# Tuning a minibinder against RNA 2',3'-cyclic phosphodiesterase

The surface this binder covers is a set of strands and flanking loops on RNA 2',3'-cyclic phosphodiesterase from Pseudonocardia, where aromatic rings lie among charged side chains and exposed backbone. The binder is a 65-residue, three-helix protein whose second helix makes most of the contact. All structures and binding outcomes here come from computation, not experiment.

Target sequence: MPLVSRFVALVPPPEVRAAIRALLPSAPQVRWTAPAQWHVTLRFLGQADPPDLAAIAQGTAPFTLAVRGAGRFDDRVLWAALAGETDRLHALAAALGAADYRPHLTLGFGSGLSPLVTALRELRTPPWTVREIVLFRSERGVYSPLGSWALSGP

Starting binder: QSFSDLDLSGLSPEARKDLQEIIEEFEENQETEETFFQKFADKRANFGPNKALRRIFRAIQKILQ

The two are predicted to dock like this:
């Protein structure tokens, strides 16, 4: 029986994903993730049950994010950096139980990423409004939404 | 070296449990390396800066080579 994990995330709208895709260079050292998989993780749950997502969403107002710049983990993971109302982003992750939150949007996997991070210093999107959180199931690398909750706080 | 040989010292109990679950899923589900690293990247959102994570990630890379 396959084991599954769950996580809570934000999904940039299609126009934002298209804007990122249009700005990515040719880079044979990188295996790019599909835009359909792009997300900003708020809380990784593993096999644990989620907190009360409806209550957290009802307590959180919509807020604005954008992509600005890029970074890497361990010269293996390339990611897009988040800008905008990042204090609100951190507060939402904290409400979901995340500690020492490090927001990012994984773009791909590779090696020799430092020059690519430099080239993507000017990566940026128009801002978008975050209006919902999504609970995902991850099974064998396939993400399935289990539910979504509108941010409806004051 | 195998996953059972990983030195998980320096991780909080929560981080150890999460990493062990990611490894268990990789082995039980016969997942690709890409899927494993994507889960690890997702979990990095919640681990924060941690010297032990860098050491462990390098050890995992050697196991998977």
């Amino acid at each position: 029986m396959p084991l599954v994990s769950r996580f809570v995330a934000l999904v940039p709208p299609p126009e934002v994903r298209a804007a990122i895709r249009a700005l990515l260079p040719s880079a044979p050292q990188v295996r790019w993730t599909a835009p359909a998989q792009w997300h900003v993780t708020l809380r990784f749950l593993g096999q644990a049950d989620p907190p009360d997502l409806a209550a957290i969403a009802q307590g959180t107002a919509p807020f604005t994010l954008a992509v600005r710049g890029a970074g890497r983990f361990d010269d293996r993971v390339l990611w897009a950096a988040l800008a905008g109302e990042t204090d609100r982003l951190h507060a939402l992750a904290a409400a979901l139980g995340a500690a020492d939150y490090r927001p990012h949007l994984t773009l791909g996997f590779g090696s020799g990423l430092s020059p690519l991070v430099t080239a993507l210093r000017e990566l940026r999107t128009p801002p978008w409004t975050v209006r919902e959180i999504v609970l995902f199931r991850s099974e064998r690398g396939v993400y399935s939404p289990l539910g979504s909750w509108a941010l409806s706080g004051p | 070296q195998s996953f059972s040989d990983l030195d998980l010292s320096g991780l909080s109990p929560e981080a150890r449990k999460d990493l062990q679950e990611i490894i268990e899923e990789f082995e039980e589900n016969q997942e690709t390396e890409e899927t494993f690293f994507q889960k690890f990247a997702d979990k990095r959102a919640n681990f924060g800066p941690n010297k032990a994570l860098r050491r462990i990630f390098r050890a995992i890379q050697k196991i998977l080579q």

Each variant substitutes binder residues in the running best, initially the starting design, and is carried forward only if it improves on it.

## Helix 2 and its neighbours

Changing arginine 44 to glutamate gives a variant predicted to perform worse than the running best. Arg44, in helix 2, rests against target Phe73 and forms a salt bridge with target Asp74. The variant has no reliable pose, but repulsion between the two acids is a reasonable suspect.

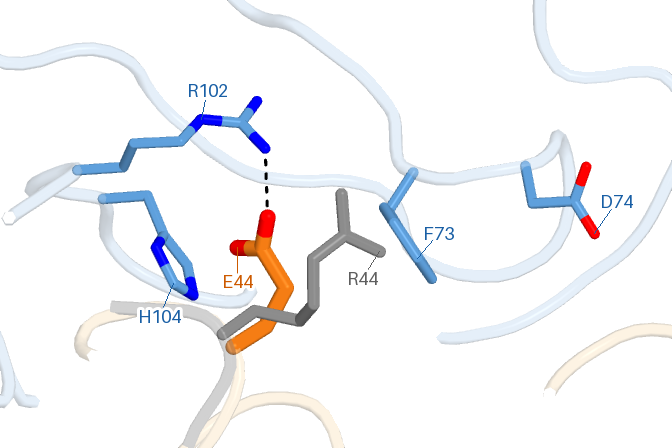
Arginine 44 to glutamate near target Phe73 and Asp74, with the old side chain gray, the new one orange and target residues blue. The close-ups each come from a single predicted structure, whose polar contacts are dashed; the text goes by what most predictions agree on, which may be fewer bonds.

Together, asparagine 29 to aspartate and alanine 45 to valine sharply lower predicted affinity. Asn29, in the loop before helix 2, hydrogen-bonds to target Leu3 and Arg140, while Ala45 nestles against target Thr41 and Tyr101. The variant cannot be placed confidently, and this pair cannot tell us which substitution costs more.

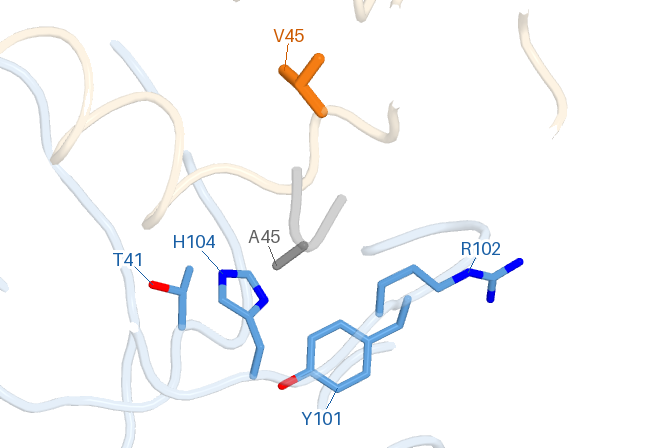
Alanine 45 to valine, laid onto the earlier pose, near target Thr41, Tyr101 and Arg102.

Substituting glutamine 61 to isoleucine strengthens modelled binding. Gln61, in helix 3, only grazes target Arg76, whereas isoleucine packs against it, probably using the hydrocarbon part of the arginine side chain. Ile61 is carried forward.

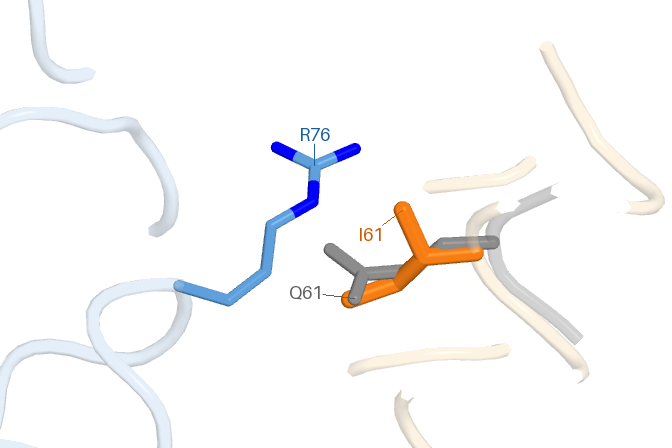
Glutamine 61 to isoleucine beside target Arg76.

With asparagine 46 to threonine in place, the binder is expected to bind worse. Asn46, late in helix 2, hydrogen-bonds to the backbone of target Leu42 and Phe44. The shorter threonine keeps the Phe44 bond and adds a backbone bond to target Ala99, but loses target Leu42 and Arg43, which may explain the decline.

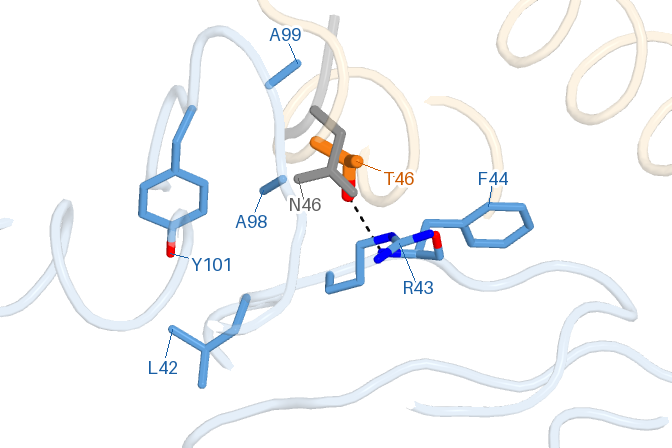
Asparagine 46 to threonine among target Leu42, Arg43, Phe44 and Ala99.

## The first loop and the helices beside it

The glutamate 31 to alanine variant performs worse than the running best in the prediction. Loop residue Glu31 lies against target Arg140. No dependable pose emerges, though alanine has neither the reach nor the charge to complement an arginine.

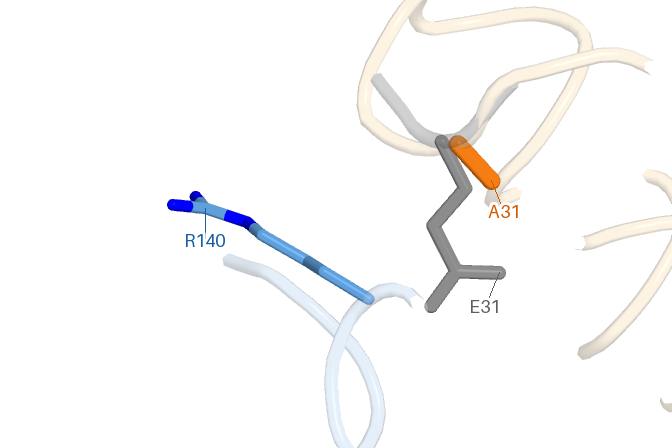
Glutamate 31 to alanine beside target Arg140.

Relative to the running best, aspartate 42 to tyrosine greatly lowers computed affinity. Asp42, in helix 2, hydrogen-bonds to target His39 and Thr41. The variant's placement is uncertain, but a large ring probably does not fit this polar site.

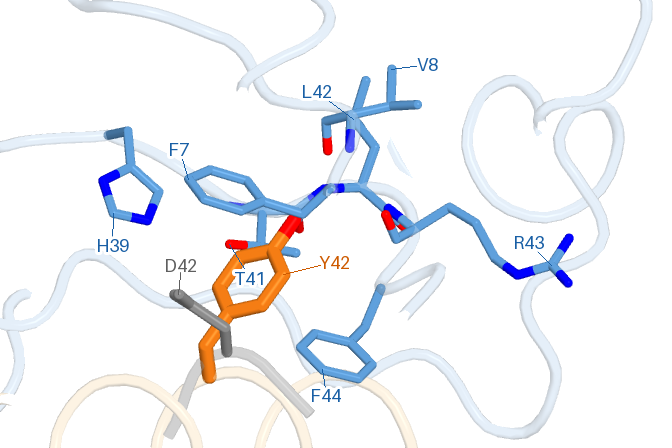
Aspartate 42 to tyrosine, laid onto the earlier pose, near target His39, Thr41 and Phe44.

Combining glutamate 25 to threonine with glutamate 31 to tyrosine greatly weakens predicted binding. Glu25, in helix 1, touches target Leu3 and Val4 and hydrogen-bonds to target Gln47, while Glu31 meets target Arg140. Without a trustworthy pose, the loss cannot be divided between them.

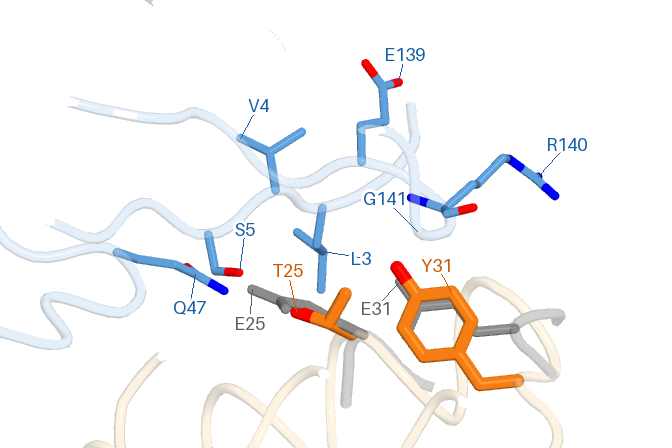
Glutamate 25 to threonine and glutamate 31 to tyrosine, laid onto the earlier pose, near target Leu3, Gln47 and Arg140.

With asparagine 29 to leucine, the binder is predicted to bind less well. The new contacts are unresolved, but a leucine side chain cannot reproduce the hydrogen bond from Asn29 to the backbone of target Leu3.

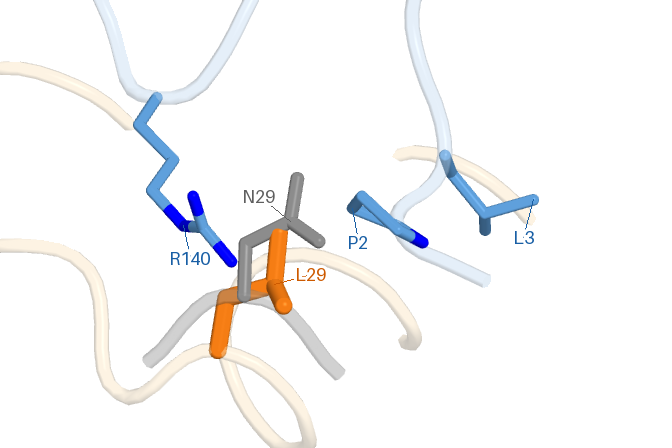
Asparagine 29 to leucine near target Pro2, Leu3 and Arg140.

The glutamate 25 to leucine variant is computed to fall behind the running best. Leucine might suit target Leu3 and Val4, yet it cannot hydrogen-bond to target Gln47. That explanation is tentative, since the model settles on no clear pose.

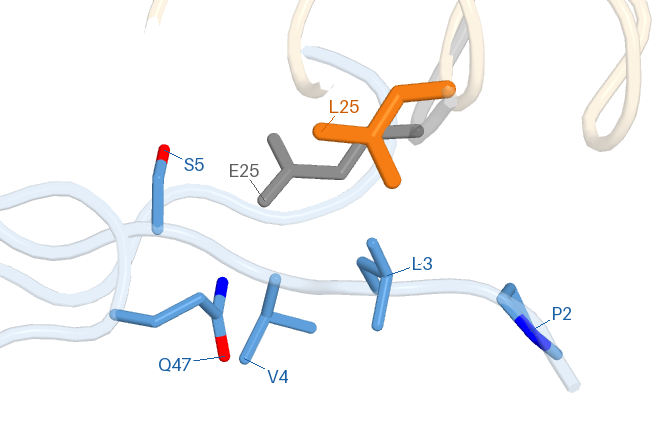
Glutamate 25 to leucine near target Leu3, Val4 and Gln47.

On its own, asparagine 29 to aspartate lowers predicted affinity. Aspartate gains a salt bridge with target Arg140, but the hydrogen bonds of Asn29 disappear, as do those from binder Glu21 and Glu25 to target Gln47. A new charge pair apparently does not repay a disturbed network.

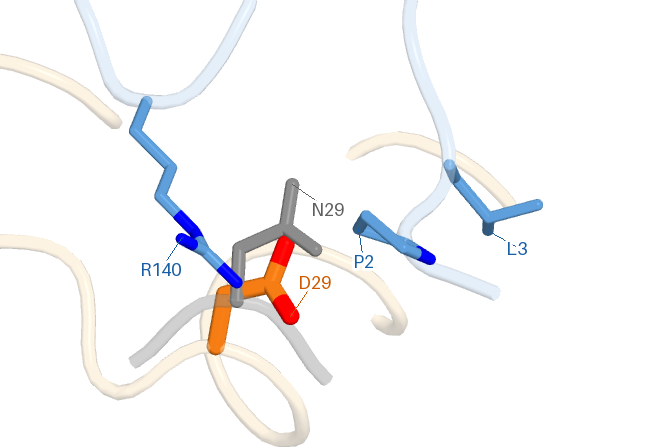
Asparagine 29 to aspartate near target Pro2, Leu3 and Arg140.

Changing glutamate 31 to glutamine weakens modelled binding. Glutamine still lies against target Arg140, but binder Glu25 and Asn29 lose hydrogen bonds while others form along helix 2. Since alanine also fares worse, the negative charge probably matters here.

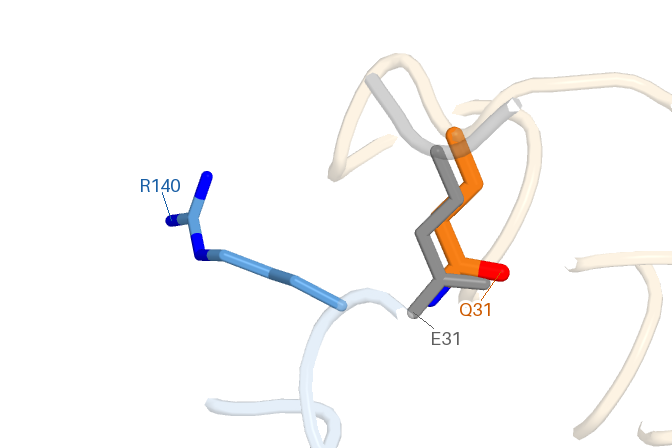
Glutamate 31 to glutamine beside target Arg140.

## Side-chain packing on helices 2 and 3

With phenylalanine 57 to proline, the expected result is poorer binding. Phe57 leans on target Asp74 and Arg76. Proline removes the ring and may distort helix 3, although there is no reliable pose to confirm this.

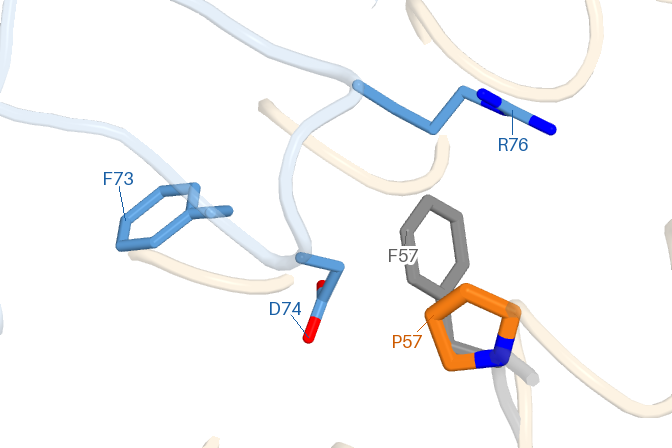
Phenylalanine 57 to proline near target Phe73, Asp74 and Arg76.

The lysine 43 to isoleucine variant is predicted to perform far better than the running best. Both side chains contact target Phe44 from helix 2, but a compact hydrophobic group plausibly suits the ring better than a flexible, charged one. Binder Asp42 now also touches that ring, and binder Asn46 gains backbone bonds to target Ala99 and Asp100, although bonds to target His39 and His104 are lost. Ile43 is carried forward with Ile61.

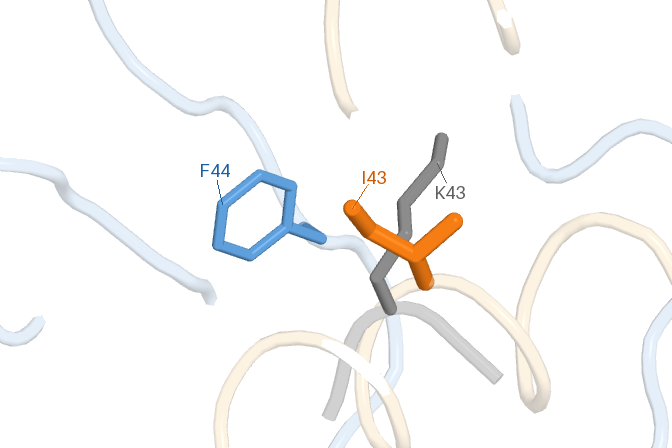
Lysine 43 to isoleucine beside target Phe44.

Against this baseline, phenylalanine 47 to tyrosine lowers computed affinity. Phe47, at the end of helix 2, sits against target Ala99, whereas tyrosine only brushes target Ala99 and Asp100. Binder contacts with target Leu3 are also lost, suggesting that the added hydroxyl shifts the fit.

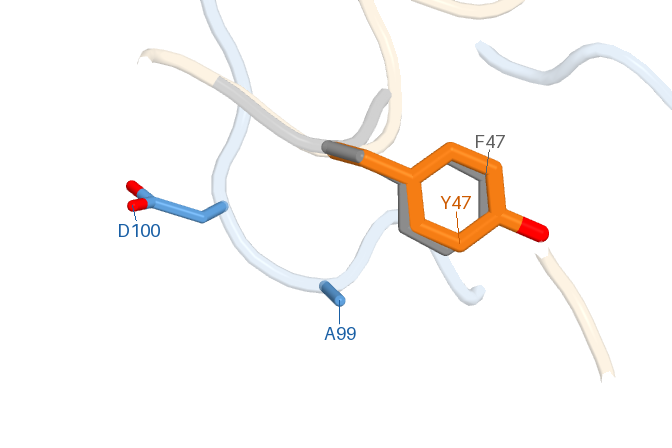
Phenylalanine 47 to tyrosine near target Ala99 and Asp100.

## Where helix 2 meets the target backbone

Pairing alanine 45 to lysine with glycine 48 to alanine severely weakens predicted binding. Ala45 and loop residue Gly48 bond, backbone to backbone, with target Arg102 and Asp100 respectively. Added bulk may prevent this close approach, but the pose is uncertain and neither substitution is isolated.

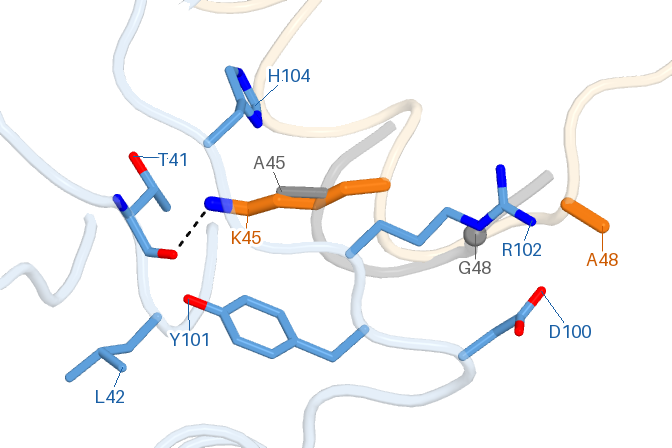
Alanine 45 to lysine and glycine 48 to alanine near target Asp100, Tyr101 and Arg102.

With alanine 41 to leucine, the binder is expected to bind far worse. Ala41 touches target Phe73, and leucine additionally reaches target Val77, Thr106 and Phe109, while binder Glu34 loses its packing against target Arg31. The contacts do not explain so large a drop, though crowding is possible.

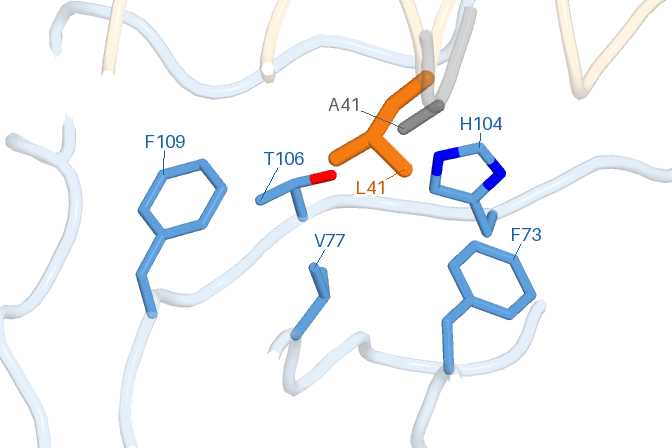
Alanine 41 to leucine among target Phe73, Val77, Thr106 and Phe109.

The variant combining arginine 44 to methionine with asparagine 46 to threonine is predicted to outperform the running best. Methionine stays against target Phe73 without the salt bridge to target Asp74, so that bridge appears dispensable. Threonine keeps its hold on target Arg43, Phe44, Ala98 and Ala99 but loses bonds to target Leu42 and Asp100. Threonine alone fares worse in an earlier background and methionine is never tested alone, so neither gets sole credit. Both are carried forward.

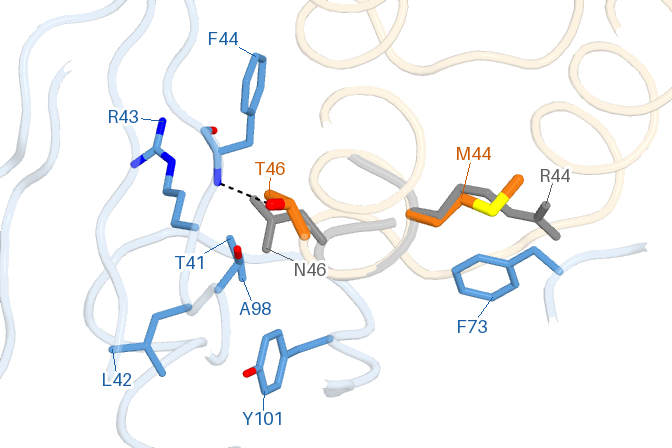
Arginine 44 to methionine and asparagine 46 to threonine near target Arg43, Phe44, Phe73 and Ala98.

From there, alanine 45 to glutamate lowers modelled affinity. Glutamate retains the backbone bond to target Arg102, touches target Thr41, Tyr101 and Pro103, and hydrogen-bonds to the backbone of target His104. The cost of burying a charge may outweigh these additions.

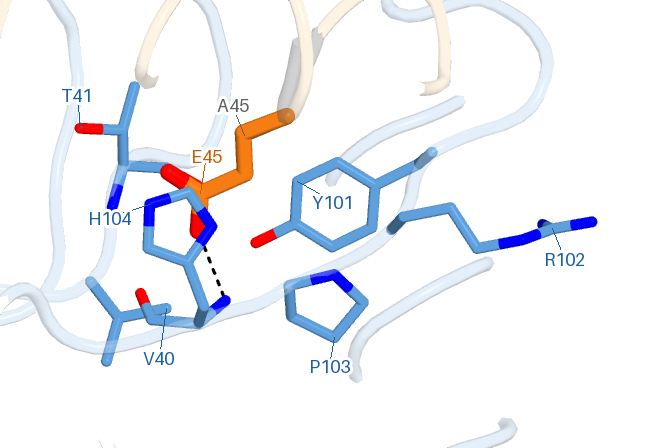
Alanine 45 to glutamate among target Thr41, Tyr101, Arg102 and His104.

Substituting alanine 45 to arginine greatly weakens predicted binding. Arginine adds hydrogen bonds to the target backbone but brings its positive charge close to target Arg102, and binder Thr46 and Gly48 lose bonds to target Phe44 and Asp100. Every variant with a larger residue here fares worse, which suggests that space is limited.

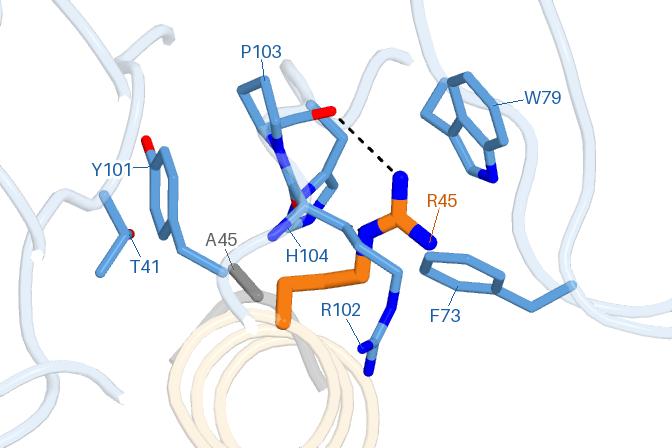
Alanine 45 to arginine among target Phe73, Arg102, Pro103 and His104.

## The whole interface

The overall best design carries Ile43, Met44, Thr46 and Ile61. It is predicted to bind far better than the starting design, with a confidently modelled interface.

Final binder: QSFSDLDLSGLSPEARKDLQEIIEEFEENQETEETFFQKFADIMATFGPNKALRRIFRAIIKILQ

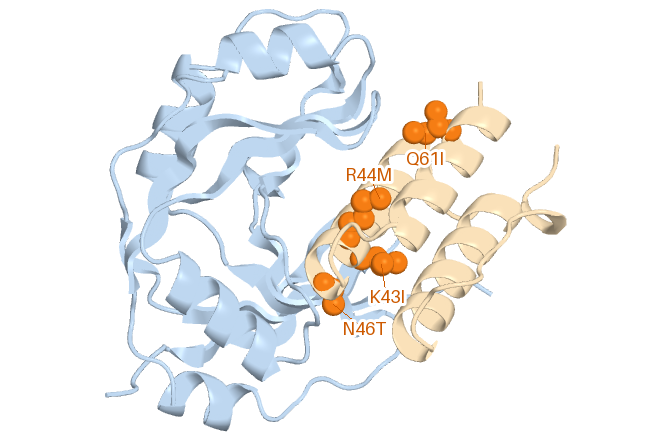
The final complex, with the target pale blue, the binder pale orange and side chains that differ from the start as orange spheres.

The predictions favor an interface carried by helix 2, with hydrophobic side chains facing the target's rings: binder Ile43 on target Phe44, and binder Met44, in company with Thr46, on target Phe73. On helix 3, nonpolar Phe57 and Ile61 cover target Asp74 and Arg76. Where the chains approach closely, the predictions favor small binder residues at 41, 45 and probably 48, and short hydrogen-bonding side chains at 42 and 46. Around the first loop, binder Glu25, Asn29 and Glu31 outperform every replacement tried, although their contacts shift or fade in the final model.

The predictions disfavor bulk at binder positions 41, 42 and 45, like charges facing target Asp74 or Arg102, tyrosine at binder position 47 and proline at 57. On this surface, extra contacts from a larger side chain are no assurance of better predicted binding.